Researcher: The target is a barstar (barnase inhibitor) domain-containing protein from Niveibacterium, possibly just one domain of it: MSPFQASAGLNGVFRCTTEQATALQRAAEQRRYITAAIDLPRDVSPPTIFEGFASAMRFPEWFGNNWDALADCLSDLSWLDEEGYLIILRGCGRAFPKHEGNWAMLMDILKESAAFWQREGVPFCVLVDEGPQDLPPLPIT

The starting binder is a nanobody, numbered sequentially along its chain: DVQLVESGGGLVQPGGSLRLSCAASESISRFRIMAWYRQGPGEQRELVAVIYNRGSTYYADSVKGRFTISRDNAKNMVYLLMSNLRPEDTAVYYCNRPSKGPWGQGTQVTVSS

Predicted complex (target, then binder):
Amino acid sequence: MSPFQASAGLNGVFRCTTEQATALQRAAEQRRYITAAIDLPRDVSPPTIFEGFASAMRFPEWFGNNWDALADCLSDLSWLDEEGYLIILRGCGRAFPKHEGNWAMLMDILKESAAFWQREGVPFCVLVDEGPQDLPPLPIT
Amino acid sequence: DVQLVESGGGLVQPGGSLRLSCAASESISRFRIMAWYRQGPGEQRELVAVIYNRGSTYYADSVKGRFTISRDNAKNMVYLLMSNLRPEDTAVYYCNRPSKGPWGQGTQVTVSS
Repeated sequence: MSPFQASAGLNGVFRCTTEQATALQRAAEQRRYITAAIDLPRDVSPPTIFEGFASAMRFPEWFGNNWDALADCLSDLSWLDEEGYLIILRGCGRAFPKHEGNWAMLMDILKESAAFWQREGVPFCVLVDEGPQDLPPLPIT
Repeated sequence: DVQLVESGGGLVQPGGSLRLSCAASESISRFRIMAWYRQGPGEQRELVAVIYNRGSTYYADSVKGRFTISRDNAKNMVYLLMSNLRPEDTAVYYCNRPSKGPWGQGTQVTVSS
């Protein structure tokens, strides 16, 4: 039994190792979760964040490309309607110092979305690959 | 499950106005995004307008400037104010979450002289 099955109901935003992200991505795909991998380039700006999420999570063309629209879309996801969600953010470690304000806004939105889905009984897990130490580590392995 | 019931349709002359309502059986505040769709005779259902919980809106080009979507989460209502109506606006109008079925009966809007 894979380590991911033990944490399949996990909701939150966690730092992880690249090996953990790879293993959880594989397990989530086997469970037919929506999995989205988003590469955050070195110059992490709001447009790049919005495009990354819209592309990876197939946001519809009416997506408003702003923070409020992102927050509402992540707490709706009705166009996907799957059993669970796994989001993997990559490249974040080398961008953190330059984009602290945008990073904080994104983290707040993701944490709010995870809390919303927890109340709905739907798995919603965000892995920050090699993320900053102020994020809790992935609880398993 | 949330039940959504559309109302307010009718027969109206070109240039006229109608206000459509969508009543929910329970709170819609948990549904962050709500939409109006329409389906004309022999046509596919098309998106008309979207409203985000935080107030932003989207309109199809064909209705931009003439239609206004709004929501009242306290009353569990979504509205579509339609002004300067044209014969091509004739359709059954539906309220729902984006890209979701199943669809209700809708409310018929007929624009004819």

Where do they meet?

Modeller: On an acidic helical surface and its neighbouring loops. The target presents Asp68, Asp72, Asp76, Glu112 and Glu120, with the aromatic Trp62 and Trp79 in the loops. All structures and outcomes here are computed, not measured in experiments.

Researcher: What do the binder mutations Tyr52→Ile and Tyr58→Met do?

Modeller: The design scores far below the start, with no reliable pose. In CDR2, Tyr52 hydrogen-bonds to the backbone of the target's Trp62 and Gly64 and lies against Trp62, Ala69 and Asp72. Binder Tyr58 also rests on Trp62. Removing both rings probably strips away support for that tryptophan.

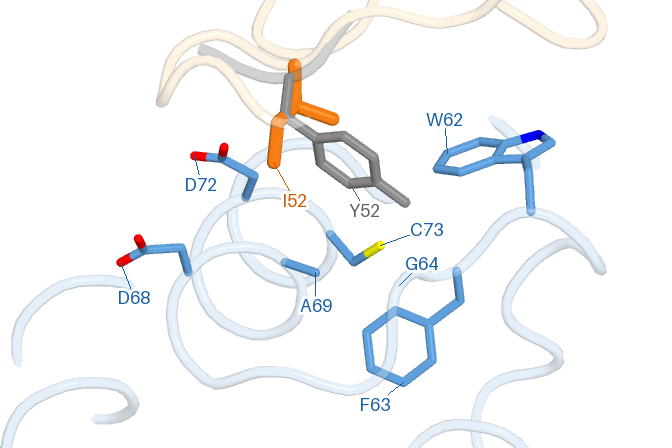
Tyr52→Ile near target Trp62, Gly64 and Asp72, with the old side chain gray, the new one orange and target residues blue. In every panel, a dashed line is a polar contact in that particular model; the text follows the consensus of the predictions, so the two can differ.

Researcher: And Tyr52→Leu with Lys100→Arg?

Modeller: This scores below the start, and its placement is uncertain. Leucine is hydrophobic but cannot make tyrosine's side-chain hydrogen bonds. The binder's Lys100, in CDR3, has no stable contact to lose, so I suspect position 52, though the pair doesn't separate them.

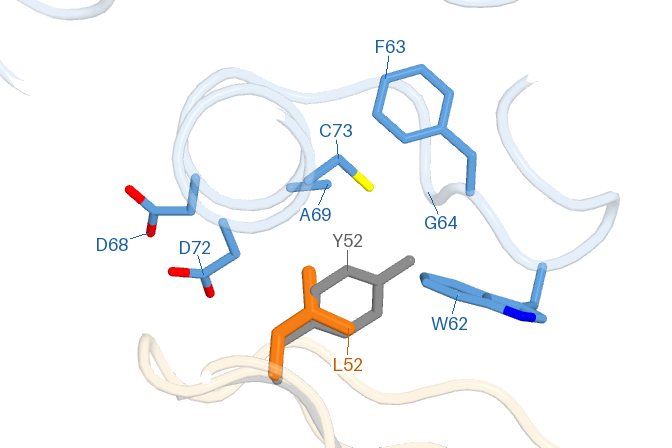
Tyr52→Leu beside target Trp62, Gly64 and Ala69.

Researcher: What about Tyr52→Phe with Arg97→Asn?

Modeller: It scores far below the start, without a dependable pose. Phenylalanine keeps the ring but lacks the hydroxyl that reaches the target's backbone. The binder's Arg97, in CDR3, only grazes target Ser78, but its charge may matter near an acidic surface. Either loss could contribute.

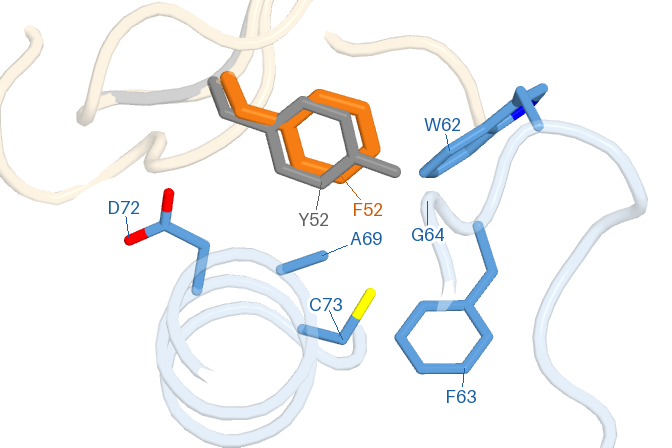
Tyr52→Phe near target Trp62, Gly64 and Asp72.

Researcher: How do Tyr52→Glu and Arg54→Asn fare?

Modeller: Far below the start, with no clear docking position. The binder's Arg54, in CDR2, forms salt bridges with target Asp68, Asp72 and Glu112, which neutral asparagine cannot replace. Glutamate meanwhile swaps a ring for a negative charge near Asp72, so repulsion is plausible too.

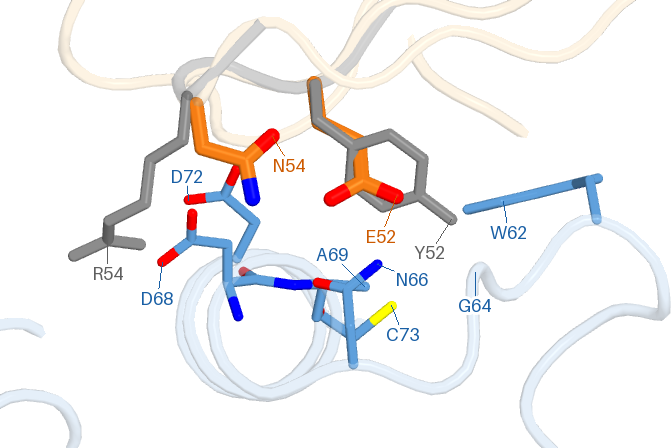
Tyr52→Glu and Arg54→Asn laid onto the earlier pose, near target Trp62, Asp68 and Asp72.

Researcher: What does Ile33→Trp do alone?

Modeller: The design scores far below the start, and no convincing complex emerges. This CDR1 isoleucine nestles against the target's Trp62, Asp72, Cys73 and Asp76. Tryptophan is probably too bulky for that space.

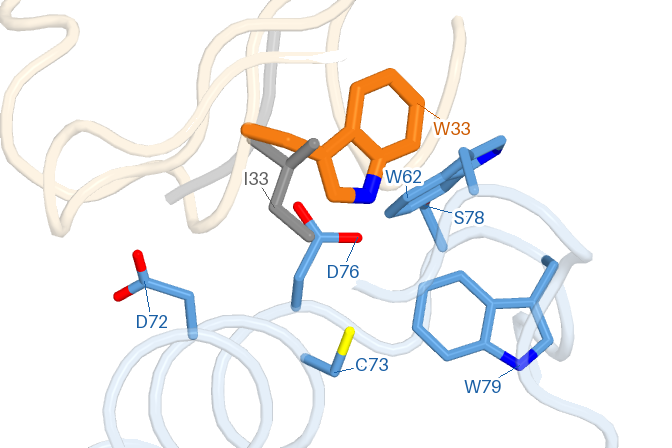
Ile33→Trp laid onto the earlier pose, among target Trp62, Asp72, Cys73 and Asp76.

Researcher: And Ile33→Trp together with Tyr52→Phe?

Modeller: That also scores far below the start, its pose unresolved. Both original side chains touch the target's Trp62 and Asp72. Since the tryptophan already causes a large drop alone, this says little about the missing hydroxyl.

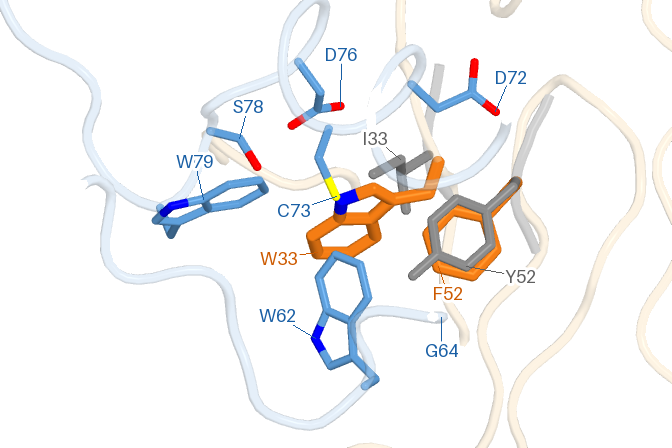
Ile33→Trp and Tyr52→Phe laid onto the earlier pose, near target Trp62, Gly64 and Asp76.

Researcher: What happens with Asn53→Tyr?

Modeller: It scores above the start and becomes the best design so far. Either residue at this CDR2 position hydrogen-bonds through its backbone to target Asp72, while the binder's Arg32 stops packing against that aspartate. The contacts don't explain the gain.

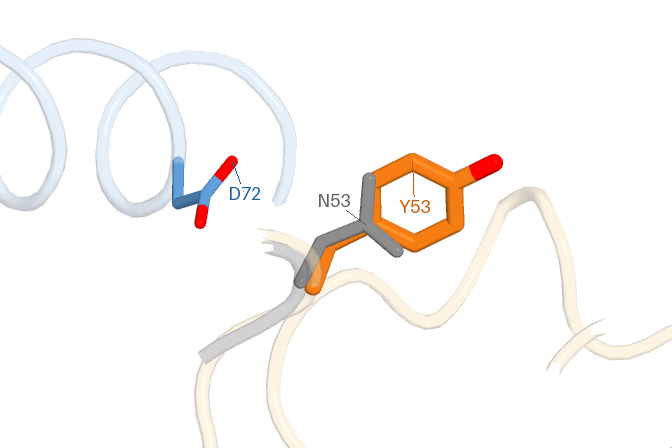
Asn53→Tyr beside target Asp72.

Researcher: Keeping Tyr53, what about Arg30→Lys and Ser56→Leu?

Modeller: The pair scores above the best design so far, and both carry forward. In CDR1, Arg30's packing and salt bridge with target Glu120 give way to a faint lysine contact. In CDR2, Leu56 brushes the target's Gly64, Asn66 and Ala69, where serine had no lasting contact. Binder Arg97 also gains a salt bridge to target Asp76. That may help, but neither mutation can take the credit alone.

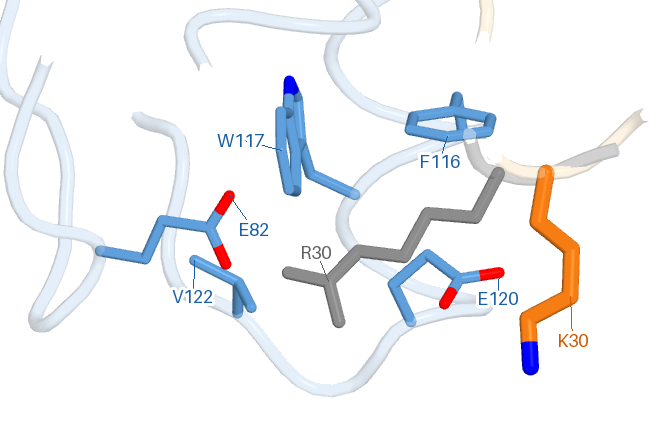
Arg30→Lys near target Phe116 and Glu120.

Researcher: How do Tyr52→Leu and Lys100→Arg do on this background?

Modeller: They score far below the best design so far, with no trustworthy pose. The binder's Lys100 now rests against target Ser78, so both mutations alter a contact. The mutations carried forward evidently don't compensate.

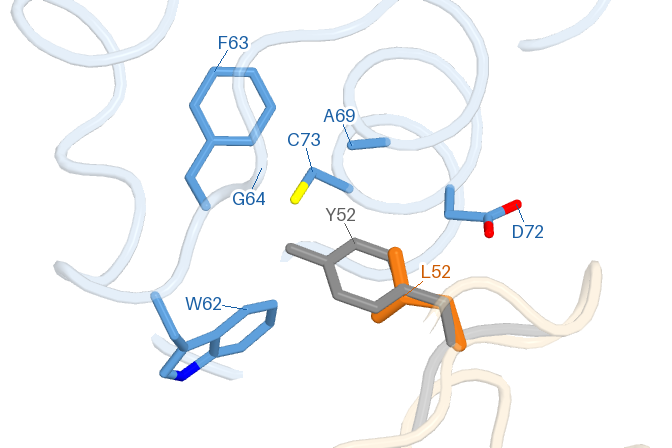
Tyr52→Leu near target Trp62, Ala69 and Asp72.

Researcher: What about Pro98→Asp?

Modeller: That design scores far below the best so far. In CDR3, Pro98 lies against the target's Trp62 and makes a backbone hydrogen bond to Ser78, whereas aspartate only packs against Ser78. Binder Arg97 loses its hydrogen bond to the target's Asp76 backbone, and Ile33 leaves target Cys73. New contacts from binder Arg32 and Lys100 don't make up for it. A carboxylate probably suits this aromatic spot among acids poorly.

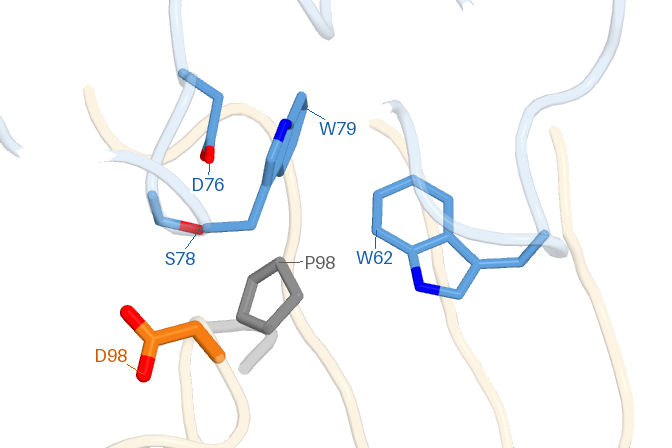
Pro98→Asp near target Trp62, Asp76, Ser78 and Trp79.

Researcher: And Tyr58→Phe?

Modeller: It scores about level with the best design so far, so Tyr58 stays. Both rings lie against the target's Trp62, which suggests the hydroxyl adds little here.

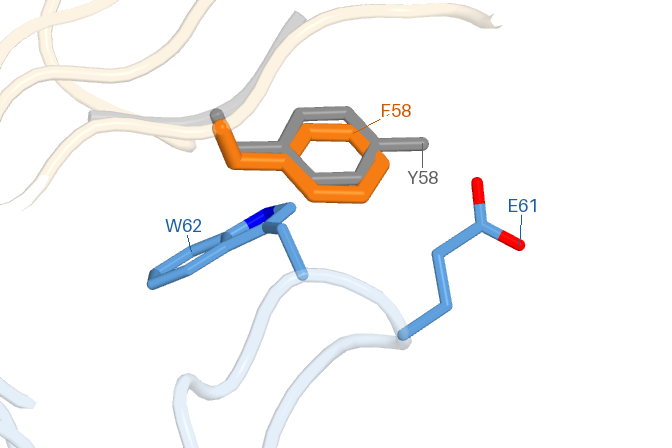
Tyr58→Phe beside target Glu61 and Trp62.

Researcher: What does Tyr53→Arg give?

Modeller: A design that scores far below the best so far. Arginine keeps the backbone hydrogen bond to target Asp72 and adds a salt bridge to it. But binder Arg54 stops packing on Asp72, and binder Arg97 loses its salt bridge and hydrogen bond to target Asp76. The new charge seems to unsettle existing pairings, even on an acidic surface.

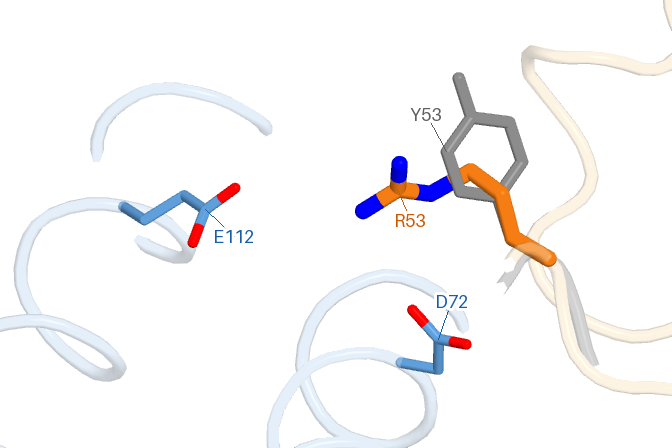
Tyr53→Arg near target Asp72 and Glu112.

Researcher: How about Arg32→Ser with Ser99→Arg?

Modeller: Together they score far below the best design so far, leaving the pose in doubt. The binder's Arg32, in CDR1, lies along target Ser75 and Asp76, and its Ser99, in CDR3, sits against target Trp79. Serine may be too short at the first site, or arginine too large at the second.

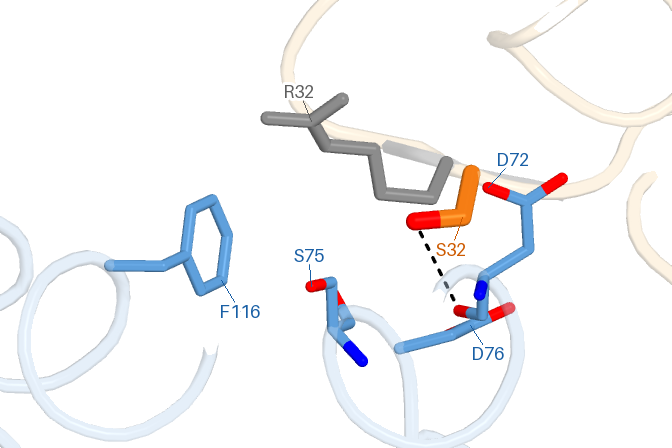
Arg32→Ser near target Asp72, Ser75, Asp76 and Phe116.

Researcher: And Arg32→Lys with Pro98→Val?

Modeller: This design scores above the best so far and replaces it. Where arginine touched the target's Ser75 and Asp76, Lys32 packs against Asp72, Ser75 and Phe116 and hydrogen-bonds through its backbone to Asp76. Val98 keeps proline's contacts with target Trp62 and Ser78 and adds Trp79. Binder Lys30 also reaches target Phe116, though Ile33 leaves target Cys73. Broader packing on the aromatics may explain the gain, but either mutation could be responsible.

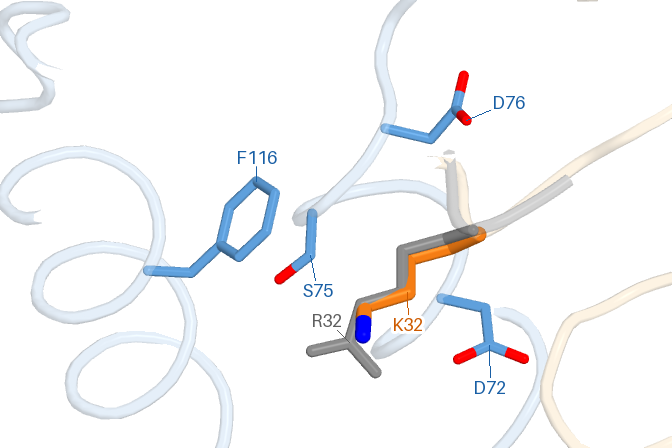
Arg32→Lys near target Ser75, Asp76 and Phe116.

Researcher: With those kept, what do Tyr58→Asp and Lys100→Ile do?

Modeller: They score far below the best design so far, and the binder finds no definite position. Aspartate replaces the ring against target Trp62 with a small charged group. Lys100 has no persistent contact in this background, so the lost ring is the likelier cause, although both mutations also make the binder more negative.

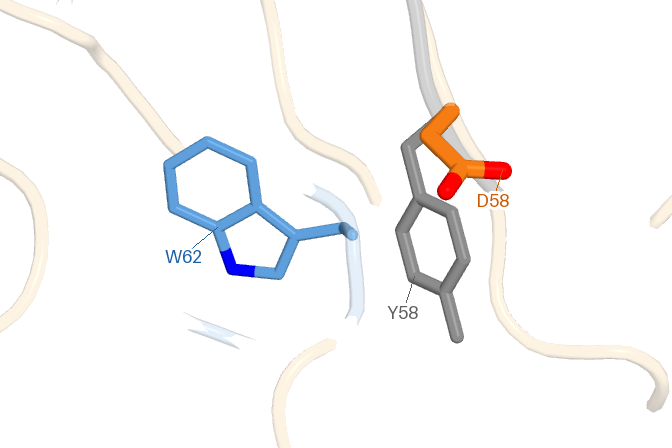
Tyr58→Asp laid onto the earlier pose, beside target Trp62.

Researcher: What about Tyr52→Lys with Lys100→Asn?

Modeller: The result scores far below the best design so far, with no reliable pose. Lysine might complement target Asp72, but a flexible chain is unlikely to reproduce tyrosine's flat packing and its hydrogen bonds to the target's Trp62 and Gly64. Position 100 gives up no steady contact, though its share remains unknown.

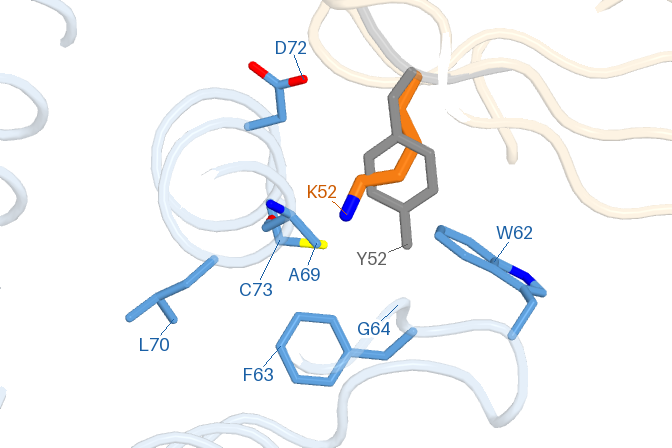
Tyr52→Lys laid onto the earlier pose, near target Trp62, Gly64 and Asp72.

Researcher: And Val98→Asp with Ser99→Pro?

Modeller: That scores below the best design so far. Aspartate loses valine's packing on target Trp62 and Trp79 and its hydrogen bond to Ser78, which it now just grazes. Pro99 settles against Ser78 and Trp79, where serine only skimmed Ser78. Binder Arg97 and Lys100 gain hydrogen bonds to that target serine, but Arg97 stops packing on it and Ile33 leaves target Asp72. As before, losing hydrophobic contact at position 98 is a plausible cost.

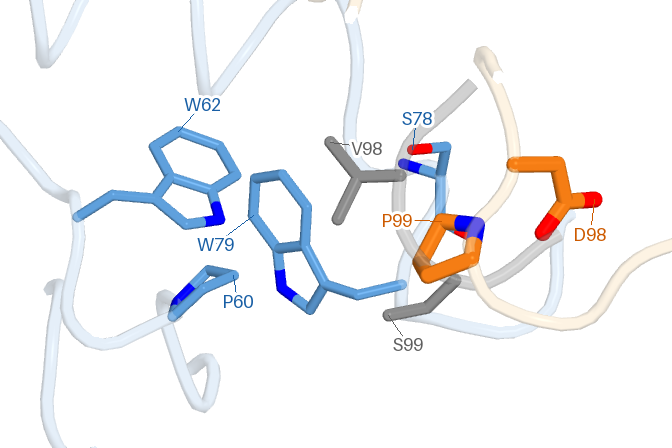
Val98→Asp and Ser99→Pro near target Trp62, Ser78 and Trp79.

Researcher: What does Ile33→Phe do?

Modeller: It scores far below the best design so far, with no settled pose. Ile33 fits against the target's Trp62, Asp72 and Asp76, and its backbone hydrogen-bonds to Asp76. Phenylalanine is hydrophobic too, so, as with tryptophan, size and shape are the likely problem.

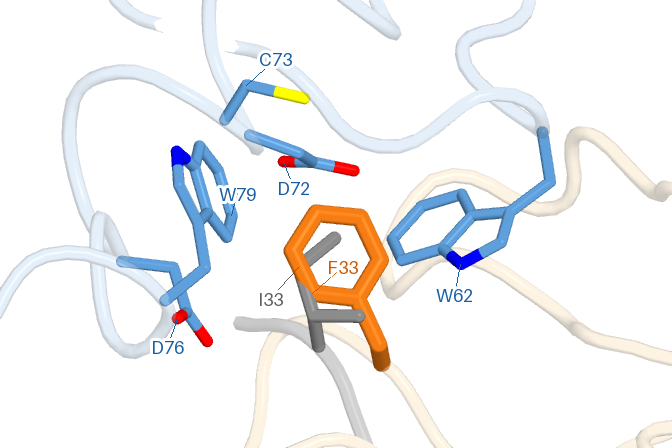
Ile33→Phe among target Trp62, Asp72 and Asp76.

Researcher: Which design is best overall?

Modeller: The one carrying Arg30→Lys, Arg32→Lys, Asn53→Tyr, Ser56→Leu and Pro98→Val. It scores far above the start, and its interface is predicted with confidence, with binder Lys30 forming a salt bridge to target Glu120.

Its sequence is: DVQLVESGGGLVQPGGSLRLSCAASESISKFKIMAWYRQGPGEQRELVAVIYYRGLTYYADSVKGRFTISRDNAKNMVYLLMSNLRPEDTAVYYCNRVSKGPWGQGTQVTVSS

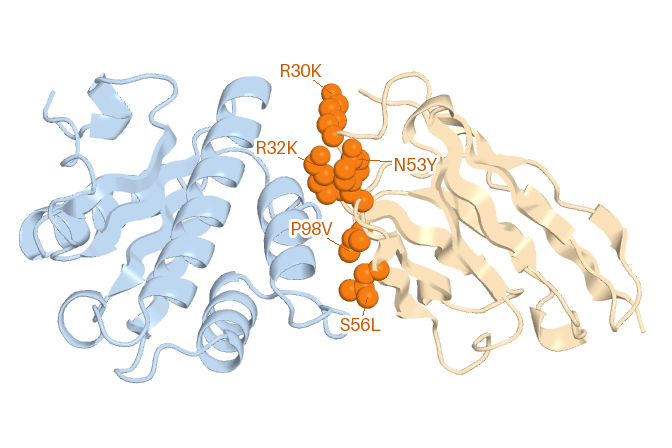
The whole final complex, with the target pale blue, the binder pale orange and the side chains that differ from the start as orange spheres.

Researcher: So what does this target want from a binder?

Modeller: The predictions favor hydrophobic cover for its Trp62, supplied by the binder's Ile33, Val50, Tyr52, Tyr58 and Val98. Position 33 suits a compact branched side chain, and 58 an aromatic ring, with or without a hydroxyl. Valine at 98 also reaches the target's Trp79. Tyrosine at 52 combines packing with hydrogen bonds to the target's backbone. Every design replacing it scores lower, although each carries a second mutation.

Around that core, the predictions favor positive charge in particular places: binder Arg54 facing target Asp72 and Glu112, Arg97 facing Asp76, and Lys30 facing Glu120. Binder Lys32 lies against target Phe116, and tyrosine is preferred at 53, for reasons the contacts leave open. They disfavor large aromatics at 33, aspartate at 98 and probably at 58, and arginine at 53, where a new salt bridge comes with the loss of existing contacts.